# Side-chain replacements in a nanobody against a GNAT acetyltransferase

The target was a GNAT-family acetyltransferase from Prevotellaceae.

Target sequence: MQIKQEEKPTSGRFVAFENGVEIGQMEYEWDDKERFAITHTLVGKAYEGRGVARALLDEAVAYARQNNKKIRAVCSYVVAQFARHRAYDDVNSSK

Starting nanobody, numbered sequentially along the chain: EVQLVESGGGLVQAGGSLRLSCVASGIGDSLYYMAWYRQPPGNERDWVATISRRSISYADSVKGRFTVSRDNAKNTLYLQMNSLEPEDTATYYCWDVYNAIWGQGTLVTVSS

Backbone model:
């Protein structure tokens, strides 16, 4: 599984690929220069339960850490992960 | 059950245009998260474009020349291809990302 980032001026997405085929994405929107909101996570039904959403979040978190950004959790998956795991507190904008 | 049928392929001269259609039939939200792929002769399938609820993305090789659109009333995904080059020669497939369903493909041949 390979994760790629597609950045646009005010938004973007992290995209998961398996054998060159897109299987899921995590969409975000910039609130400002320092913070982005992860608004939607979508994984193909056939790929549920394979850790795709986790891999997408891990890449988004790595990006935020490397670039001194904060993440505002909006989509239900990221809200739950940030609430459950203190390991994300350094990038969680609510902390 | 969802089925995808592509059409609109054919032979076109370089610099020309084609519009491909991908018609979805069956039950469900078949156009929710869709992509176009192409398979050049003797090669693997390459990503062309993705359309989802909030975004449309293109491969660098087609940006500015290809446009994806969706007509939900007709359950149809379109790929408008302009300024075609011989390197665009391929079988074009639509991919329903959510349901993991491929169409049958439509052949596009671009001659010089």
């Amino acid at each position: 599984m390979q994760i790629k980032q597609e950045e646009k001026p005010t938004s973007g997405r992290f995209v998961a690929f398996e054998n060159g085929v897109e299987i899921g994405q995590m969409e975000y929107e910039w609130d400002d220069k320092e913070r982005f909101a992860i608004t939607h996570t979508l994984v193909g039904k056939a790929y549920e339960g394979r850790g795709v959403a986790r891999a997408l979040l891990d890449e988004a978190v790595a990006y935020a850490r490397q670039n001194n950004k904060k993440i505002r959790a909006v989509c239900s998956y990221v809200v739950a992960q940030f609430a459950r795991h203190r390991a994300y507190d350094d990038v969680n904008s609510s902390k | 059950e969802v089925q995808l049928v592509e059409s609109g392929g054919g032979l076109v001269q370089a610099g020309g245009s084609l519009r491909l259609s991908c018609v979805a039939s069956g039950i469900g939200d078949s156009l929710y998260y869709m992509a176009w792929y192409r398979q050049p002769p003797g090669n693997e399938r390459d990503w062309v474009a993705t359309i989802s609820r909030r975004s449309i993305s293109y491969a660098d090789s087609v940006k500015g020349r290809f446009t994806v659109s969706r007509d939900n009333a007709k359950n149809t995904l379109y790929l408008q291809m302009n300024s075609l080059e011989p390197e665009d020669t391929a079988t074009y497939y639509c991919w329903d990302v959510y349901n993991a369903i491929w169409g049958q493909g439509t052949l596009v041949t671009v001659s010089s």

All structures and outcomes were computed rather than measured, with each effect judged by comparing predicted interfaces.

## The CDR loops

Introduced together into the binder, S52Y, R53L and Y98S gave a predicted affinity that was severely compromised. In the starting design, S52 and R53 of CDR2 formed hydrogen bonds with the target, S52 to Q25 and E27 and R53 to H40. In CDR3, Y98 lay against the target's K45 and bonded to it backbone to backbone. The model could not place the variant reliably, so its contacts were unknown and no single replacement could be blamed. The starting design remained the running best.

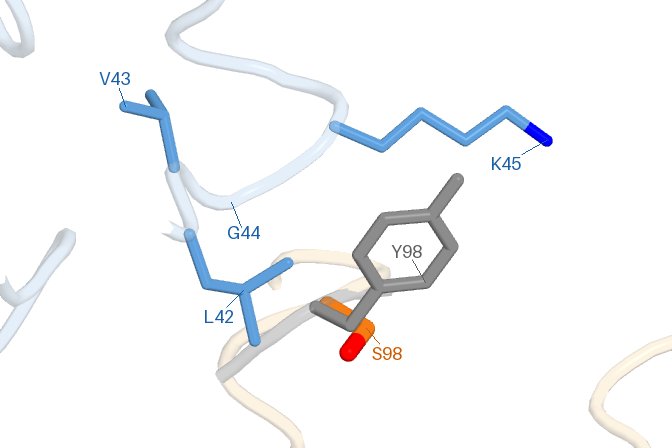
The binder's Y98S replacement near target residues L42, V43, G44 and K45, with the old side chain gray, the new one orange and the target's residues blue. Throughout, dashed lines are the polar contacts of just the one model drawn; the discussion ignores those that don't recur across predictions.

Predicted affinity for the S57D, V97A, Y98L variant went down sharply. The binder's S57, in CDR2, had formed hydrogen bonds with the target's E6 and R13, while V97 in CDR3 had rested on the target's I23. Aspartate may have been repelled by E6, and the smaller residues at 97 and 98 offered less surface to I23 and K45. Without a dependable pose these remained conjectures, and the variant was dropped.

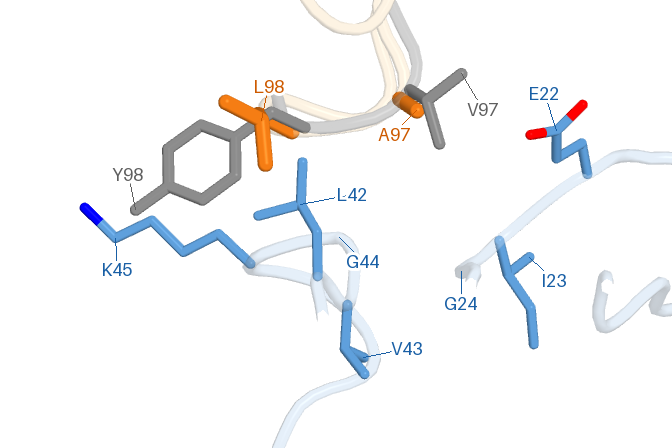
Y98L and V97A, laid onto the earlier design's pose, near target residues I23, L42 and K45.

With Y32K and S57F introduced, the modelled affinity of the binder for the target rose substantially. In CDR1, Y32 had leaned on the target's L42, whereas K32 found no lasting partner. F57 gave up the serine's hydrogen bonds and spread across the target's E6, K8, G12 and R13, and the binder's R54 gained a hydrogen bond to the target's H40. Charged side chains have nonpolar stems, and glycine leaves room beside them, so this patch plausibly suited a flat ring. The variant did not separate the effects of its replacements, and both were carried into the new running best.

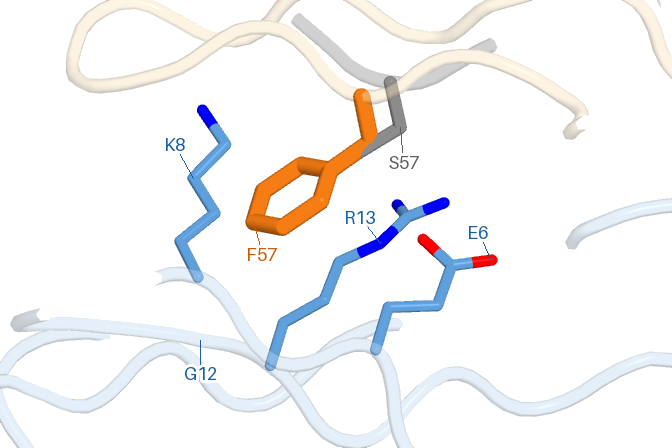
The binder's S57F replacement beside target residues E6, K8, G12 and R13.

After Y98W and N99D in CDR3, the binder was predicted to hold on to the target about as tightly as the running best did. W98 kept the backbone bond and the contact with the target's K45, and also reached V43. The binder's N99 had only grazed K45, and D99 formed no stable contact despite its complementary charge. Elsewhere, the binder's Y37 lost its bond to the target's G20 backbone, and R54 let go of H40. Gains and losses may have cancelled, and neither replacement was kept.

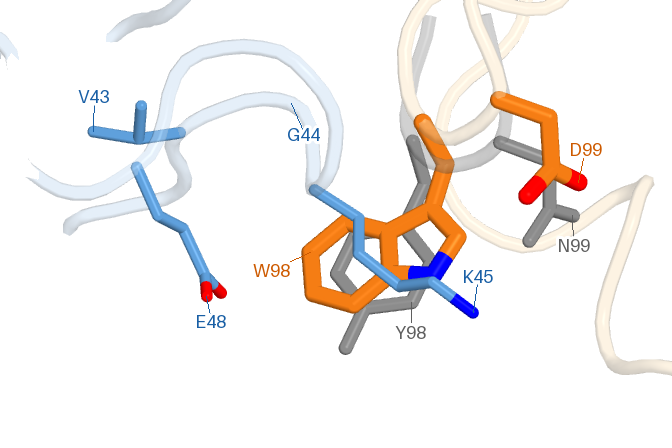
Y98W and N99D in the binder, with target residues V43, G44, K45 and E48.

In terms of predicted binding, I56T was an improvement over the running best. This CDR2 residue formed a hydrogen bond to the target's K8 through its own backbone, both before and after the replacement, so the contacts did not explain the gain. A small polar side chain may simply have been better suited to a position where the side chain had no target partner. T56 joined K32 and F57 in the running best.

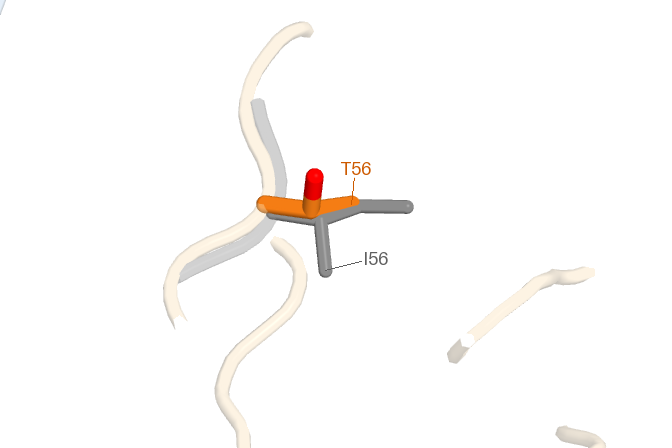
The binder's I56T replacement, with no target residue close enough to be drawn.

## CDR1 and the target's central strands

By the model's reckoning, the Y33R, R53G variant was a much weaker binder than the running best. Y33 in CDR1 had covered the target's E22, G24, Q25 and L42, with hydrogen bonds to E22 and to the backbone of G24 and Q25. R33 kept only the L42 contact and bonded to H40 instead. The binder's T50, R54 and S55 also lost contacts, although Y37 gained one with the target's V21. Position 53 had no persistent partner as either arginine or glycine, which suggested that losing the tyrosine mattered more, though glycine could also have loosened CDR2. The variant was discarded.

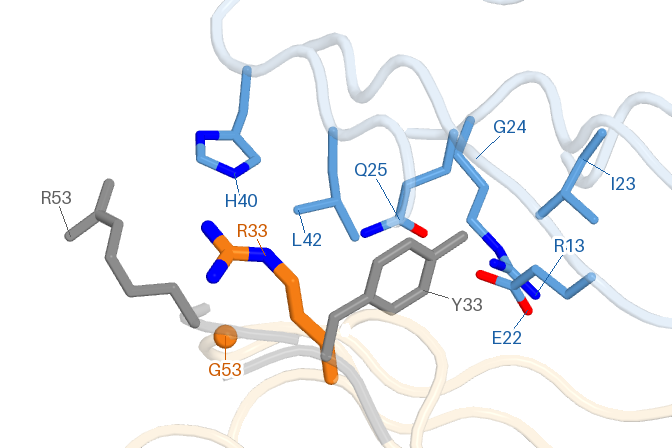
Y33R and R53G in the binder, with target residues including E22, G24, Q25, H40 and L42.

When Y33T, T50I and V97A were introduced, the computed affinity was heavily compromised. All three binder positions had met the target's E22. T50, in CDR2, had bonded to it and also touched R13, while V97 had rested on both E22 and I23. Threonine is much shorter than tyrosine, isoleucine has no hydroxyl, and alanine offers little surface, so support around E22 probably eroded. No trustworthy complex emerged to confirm this, and the running best stood.

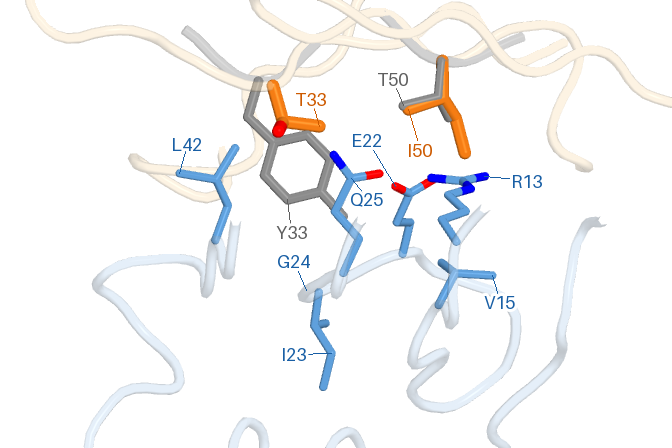
Y33T and T50I, laid onto the earlier design's pose, near target residues R13, E22, G24 and Q25.

## CDR2 and the target's N-terminal strands

For the S52R, F57L variant, predicted affinity went down steeply. Position 52 exchanged a compact partner for the target's Q25 and E27 for a long cation, and position 57 lost the ring that had covered the target's K8, G12 and R13. Arginine might have paired with E27 in principle, but it may have been too large for the serine's place. The binding mode was too uncertain to tell, and neither replacement was retained.

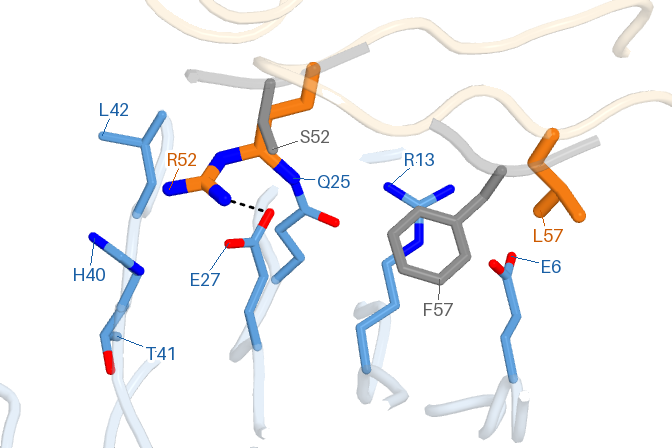
S52R and F57L in the binder, with target residues including E6, R13, Q25 and E27.

With F57T alone, the binder's modelled affinity fell a long way. T57 formed hydrogen bonds with the target's E6 and R13, as the original serine had, and touched E6, but it no longer covered K8 or G12. In the binder's framework, W47 lost its contact with E6 and Y37 its bond to the target's G20 backbone. This single replacement implied that broad coverage of the patch was worth more than exposed hydrogen bonds, which must compete with water. F57 stayed.

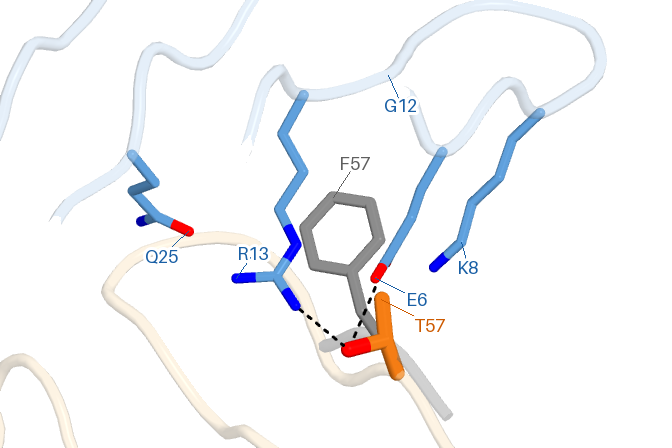
The binder's F57T replacement beside target residues E6, K8, G12 and R13.

After Y33Q, F57L and Y98F, the binder was expected to grip the target far more loosely than the running best did. The variant removed the ring lying over the target's central strands and the ring beside R13, along with the hydroxyl of the tyrosine next to K45. The last was chemically the mildest change, but the model found no convincing placement from which to apportion the loss. The variant was set aside.

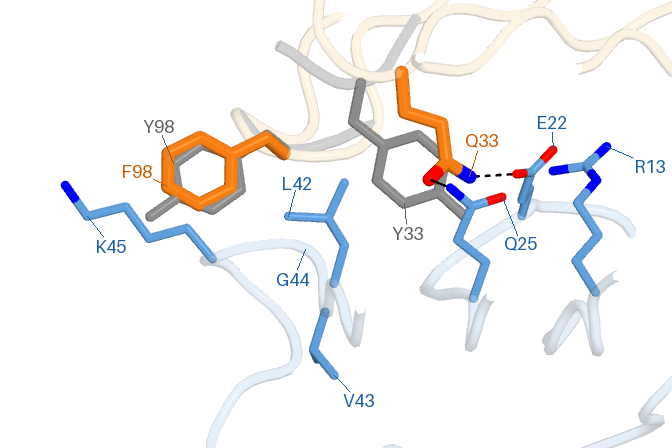
Y33Q and Y98F in the binder, with target residues including E22, Q25, L42 and K45.

For predicted binding, R54S with F57S was a large step backward from the running best. The binder's R54 had formed a salt bridge with the target's E29, bonded to T39 and lain against H40, whereas S54 bonded only to E27. S57 merely brushed the target's E6, K8 and R13, and the binder's W47 again lost E6. The result agreed with a need for a ring at 57, although the lost salt bridge may have contributed. Neither serine was adopted.

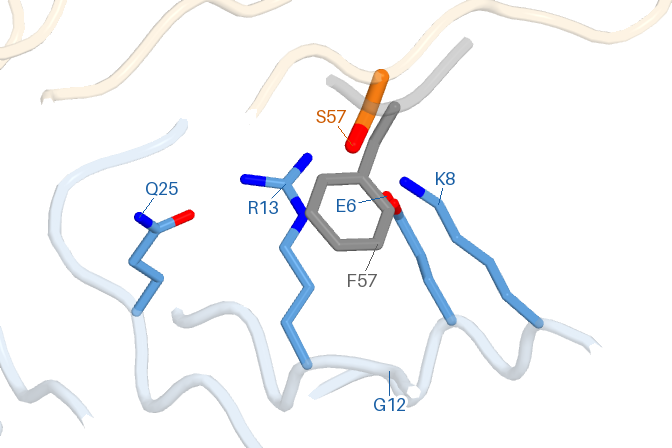
The binder's F57S replacement beside target residues E6, K8, G12 and R13.

## The center and flanks of the interface

The model rated the Y33E variant a far weaker binder than the running best. E33 formed a salt bridge with the target's R13, bonded to Q25 and touched Q25 and L42. However, it abandoned G24 and placed a negative charge near the target's E22, formerly a hydrogen-bond partner. The binder's Y37, T50 and S52 each lost an interaction, and new contacts from K32, Y37 and V97 did not compensate. Since arginine had also fared poorly here, albeit alongside another replacement, the site appeared to favor a neutral ring able to donate a hydrogen bond. Y33 was retained.

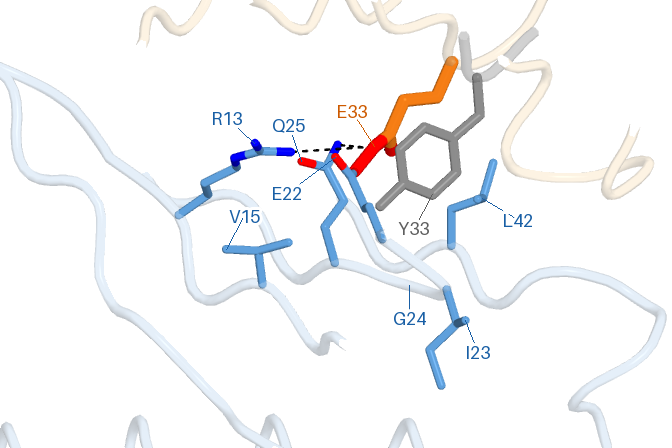
The binder's Y33E replacement among target residues including R13, E22, G24, Q25 and L42.

Introduced as a set, S55D, V97I and A100S gave a predicted affinity that was improved. In CDR2, D55 traded the serine's hydrogen bond to the target's E27 for a salt bridge with K8. In CDR3, I97 presented a larger nonpolar side chain to the same target residues, E22 and I23. A100 had scarcely reached the target's A46 and Y47, but S100 settled against A46 and bonded to its backbone. The binder's R54 lost its contact with H40. Any of the replacements could have helped, and all three entered the running best.

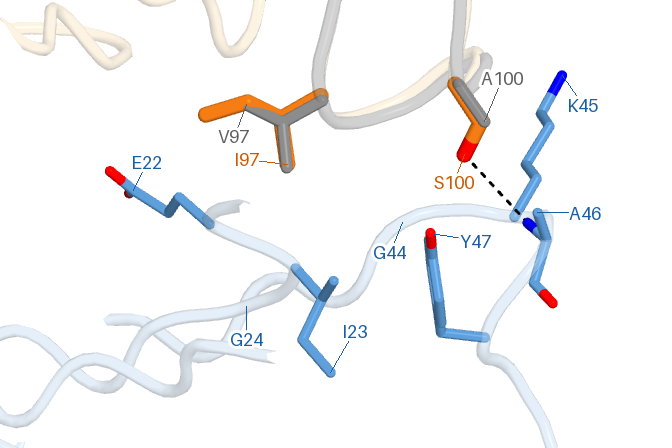
V97I and A100S in the binder, with target residues including E22, I23, A46 and Y47.

Predicted affinity for the F57I variant dropped markedly. I57 still touched the target's E6 and R13 but missed K8 and G12, and the binder's T50 lost its contact with R13. Isoleucine is strongly hydrophobic, so nonpolar character alone was evidently insufficient. Together with F57T, the result pointed to the reach and flat shape of phenylalanine, which was kept.

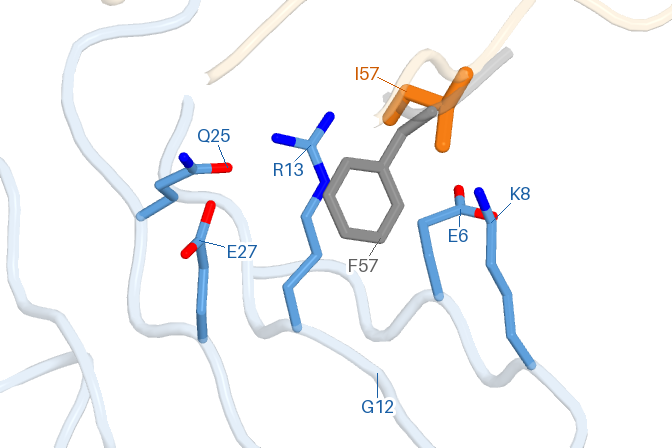
The binder's F57I replacement beside target residues E6, K8, G12 and R13.

With S52G and Y98R in place, the computed affinity fell considerably. G52 had no hydroxyl to offer the target's Q25 and E27 and made no sustained contact. R98 preserved the backbone bond to the target's K45, but its side chain lay against L42 instead. The binder's Y33 lost its hold on E22 and its bond to the G24 backbone, while Y37 and I97 gained contacts with the target's V21 and L42. Either replacement could have unsettled the center of the interface, and the running best was unchanged.

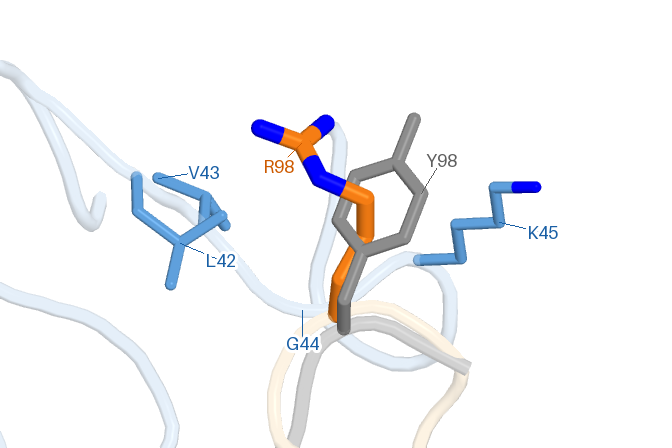
The binder's Y98R replacement near target residues L42, V43, G44 and K45.

After T56W, F57D and N99D, the binder was predicted to hold the target much more loosely than the running best did. T56 had bonded through its backbone to the target's K8, and N99 had by then formed a hydrogen bond with K45. Aspartate at 57 removed the ring and may have brought like charge near the target's E6, while tryptophan added bulk next door. The pose could not be resolved with confidence, leaving the causes uncertain, and the variant was not kept.

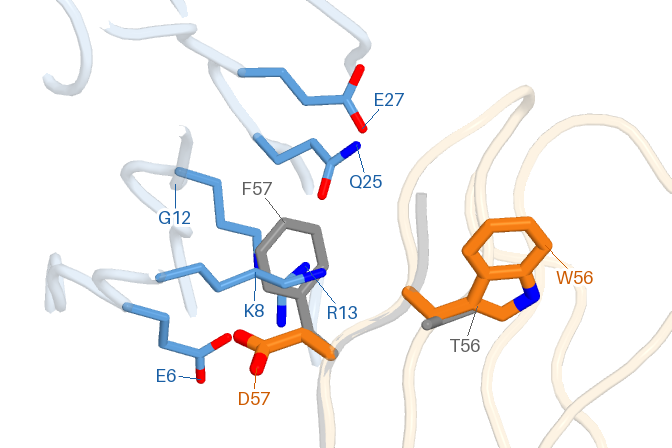
F57D and T56W, laid onto the earlier design's pose, near target residues including E6, K8, G12 and R13.

## What the predictions favored

The best design overall carried Y32K, S55D, I56T, S57F, V97I and A100S. Its interface was modelled with confidence, and its predicted binding was far better than that of the starting nanobody.

Final sequence: EVQLVESGGGLVQAGGSLRLSCVASGIGDSLKYMAWYRQPPGNERDWVATISRRDTFYADSVKGRFTVSRDNAKNTLYLQMNSLEPEDTATYYCWDIYNSIWGQGTLVTVSS

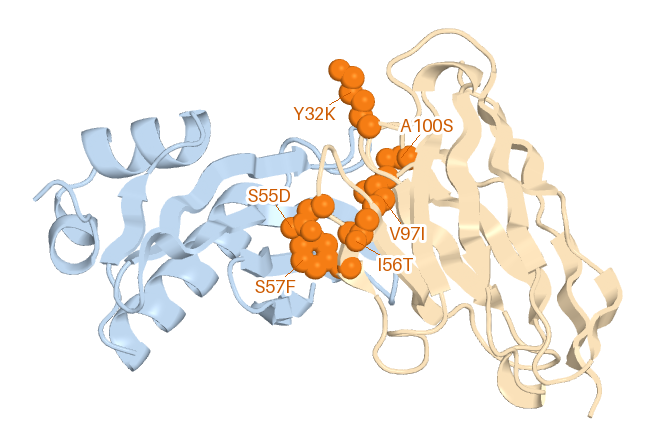
The whole final complex, with the target pale blue, the binder pale orange and the side chains that differ from the start shown as orange spheres.

The predictions most clearly favored aromatic residues at binder positions 33 and 57. Y33 covered the target's E22, G24, Q25 and L42 while supplying hydrogen bonds, and F57 spanned E6, K8, G12 and R13. Single replacements supported both choices.

Around these rings, the favored design used small hydroxyl-bearing residues in CDR2, with T50 bonding to the target's E22 and S52 to Q25 and E27. Threonine was preferred to isoleucine at 56, and D55 paired with the target's K8. In CDR3, I97 rested on I23, Y98 and N99 held K45, and S100 bonded to the A46 backbone. Apart from T56, these were tested only in combination, so their individual worth was less certain. The binder's Y37, W47, W95 and W102, never varied, completed the interface against the target's E6 and its G20 to E22 stretch.

The predictions argued against charged or smaller side chains at 33 and against polar or aliphatic substitutes at 57. More tentatively, they disfavored enlarging or removing the side chain at 52. Although the target's surface was rich in charge, a new salt bridge or hydrogen bond did not make up for the loss of a well-placed ring at 33 or 57.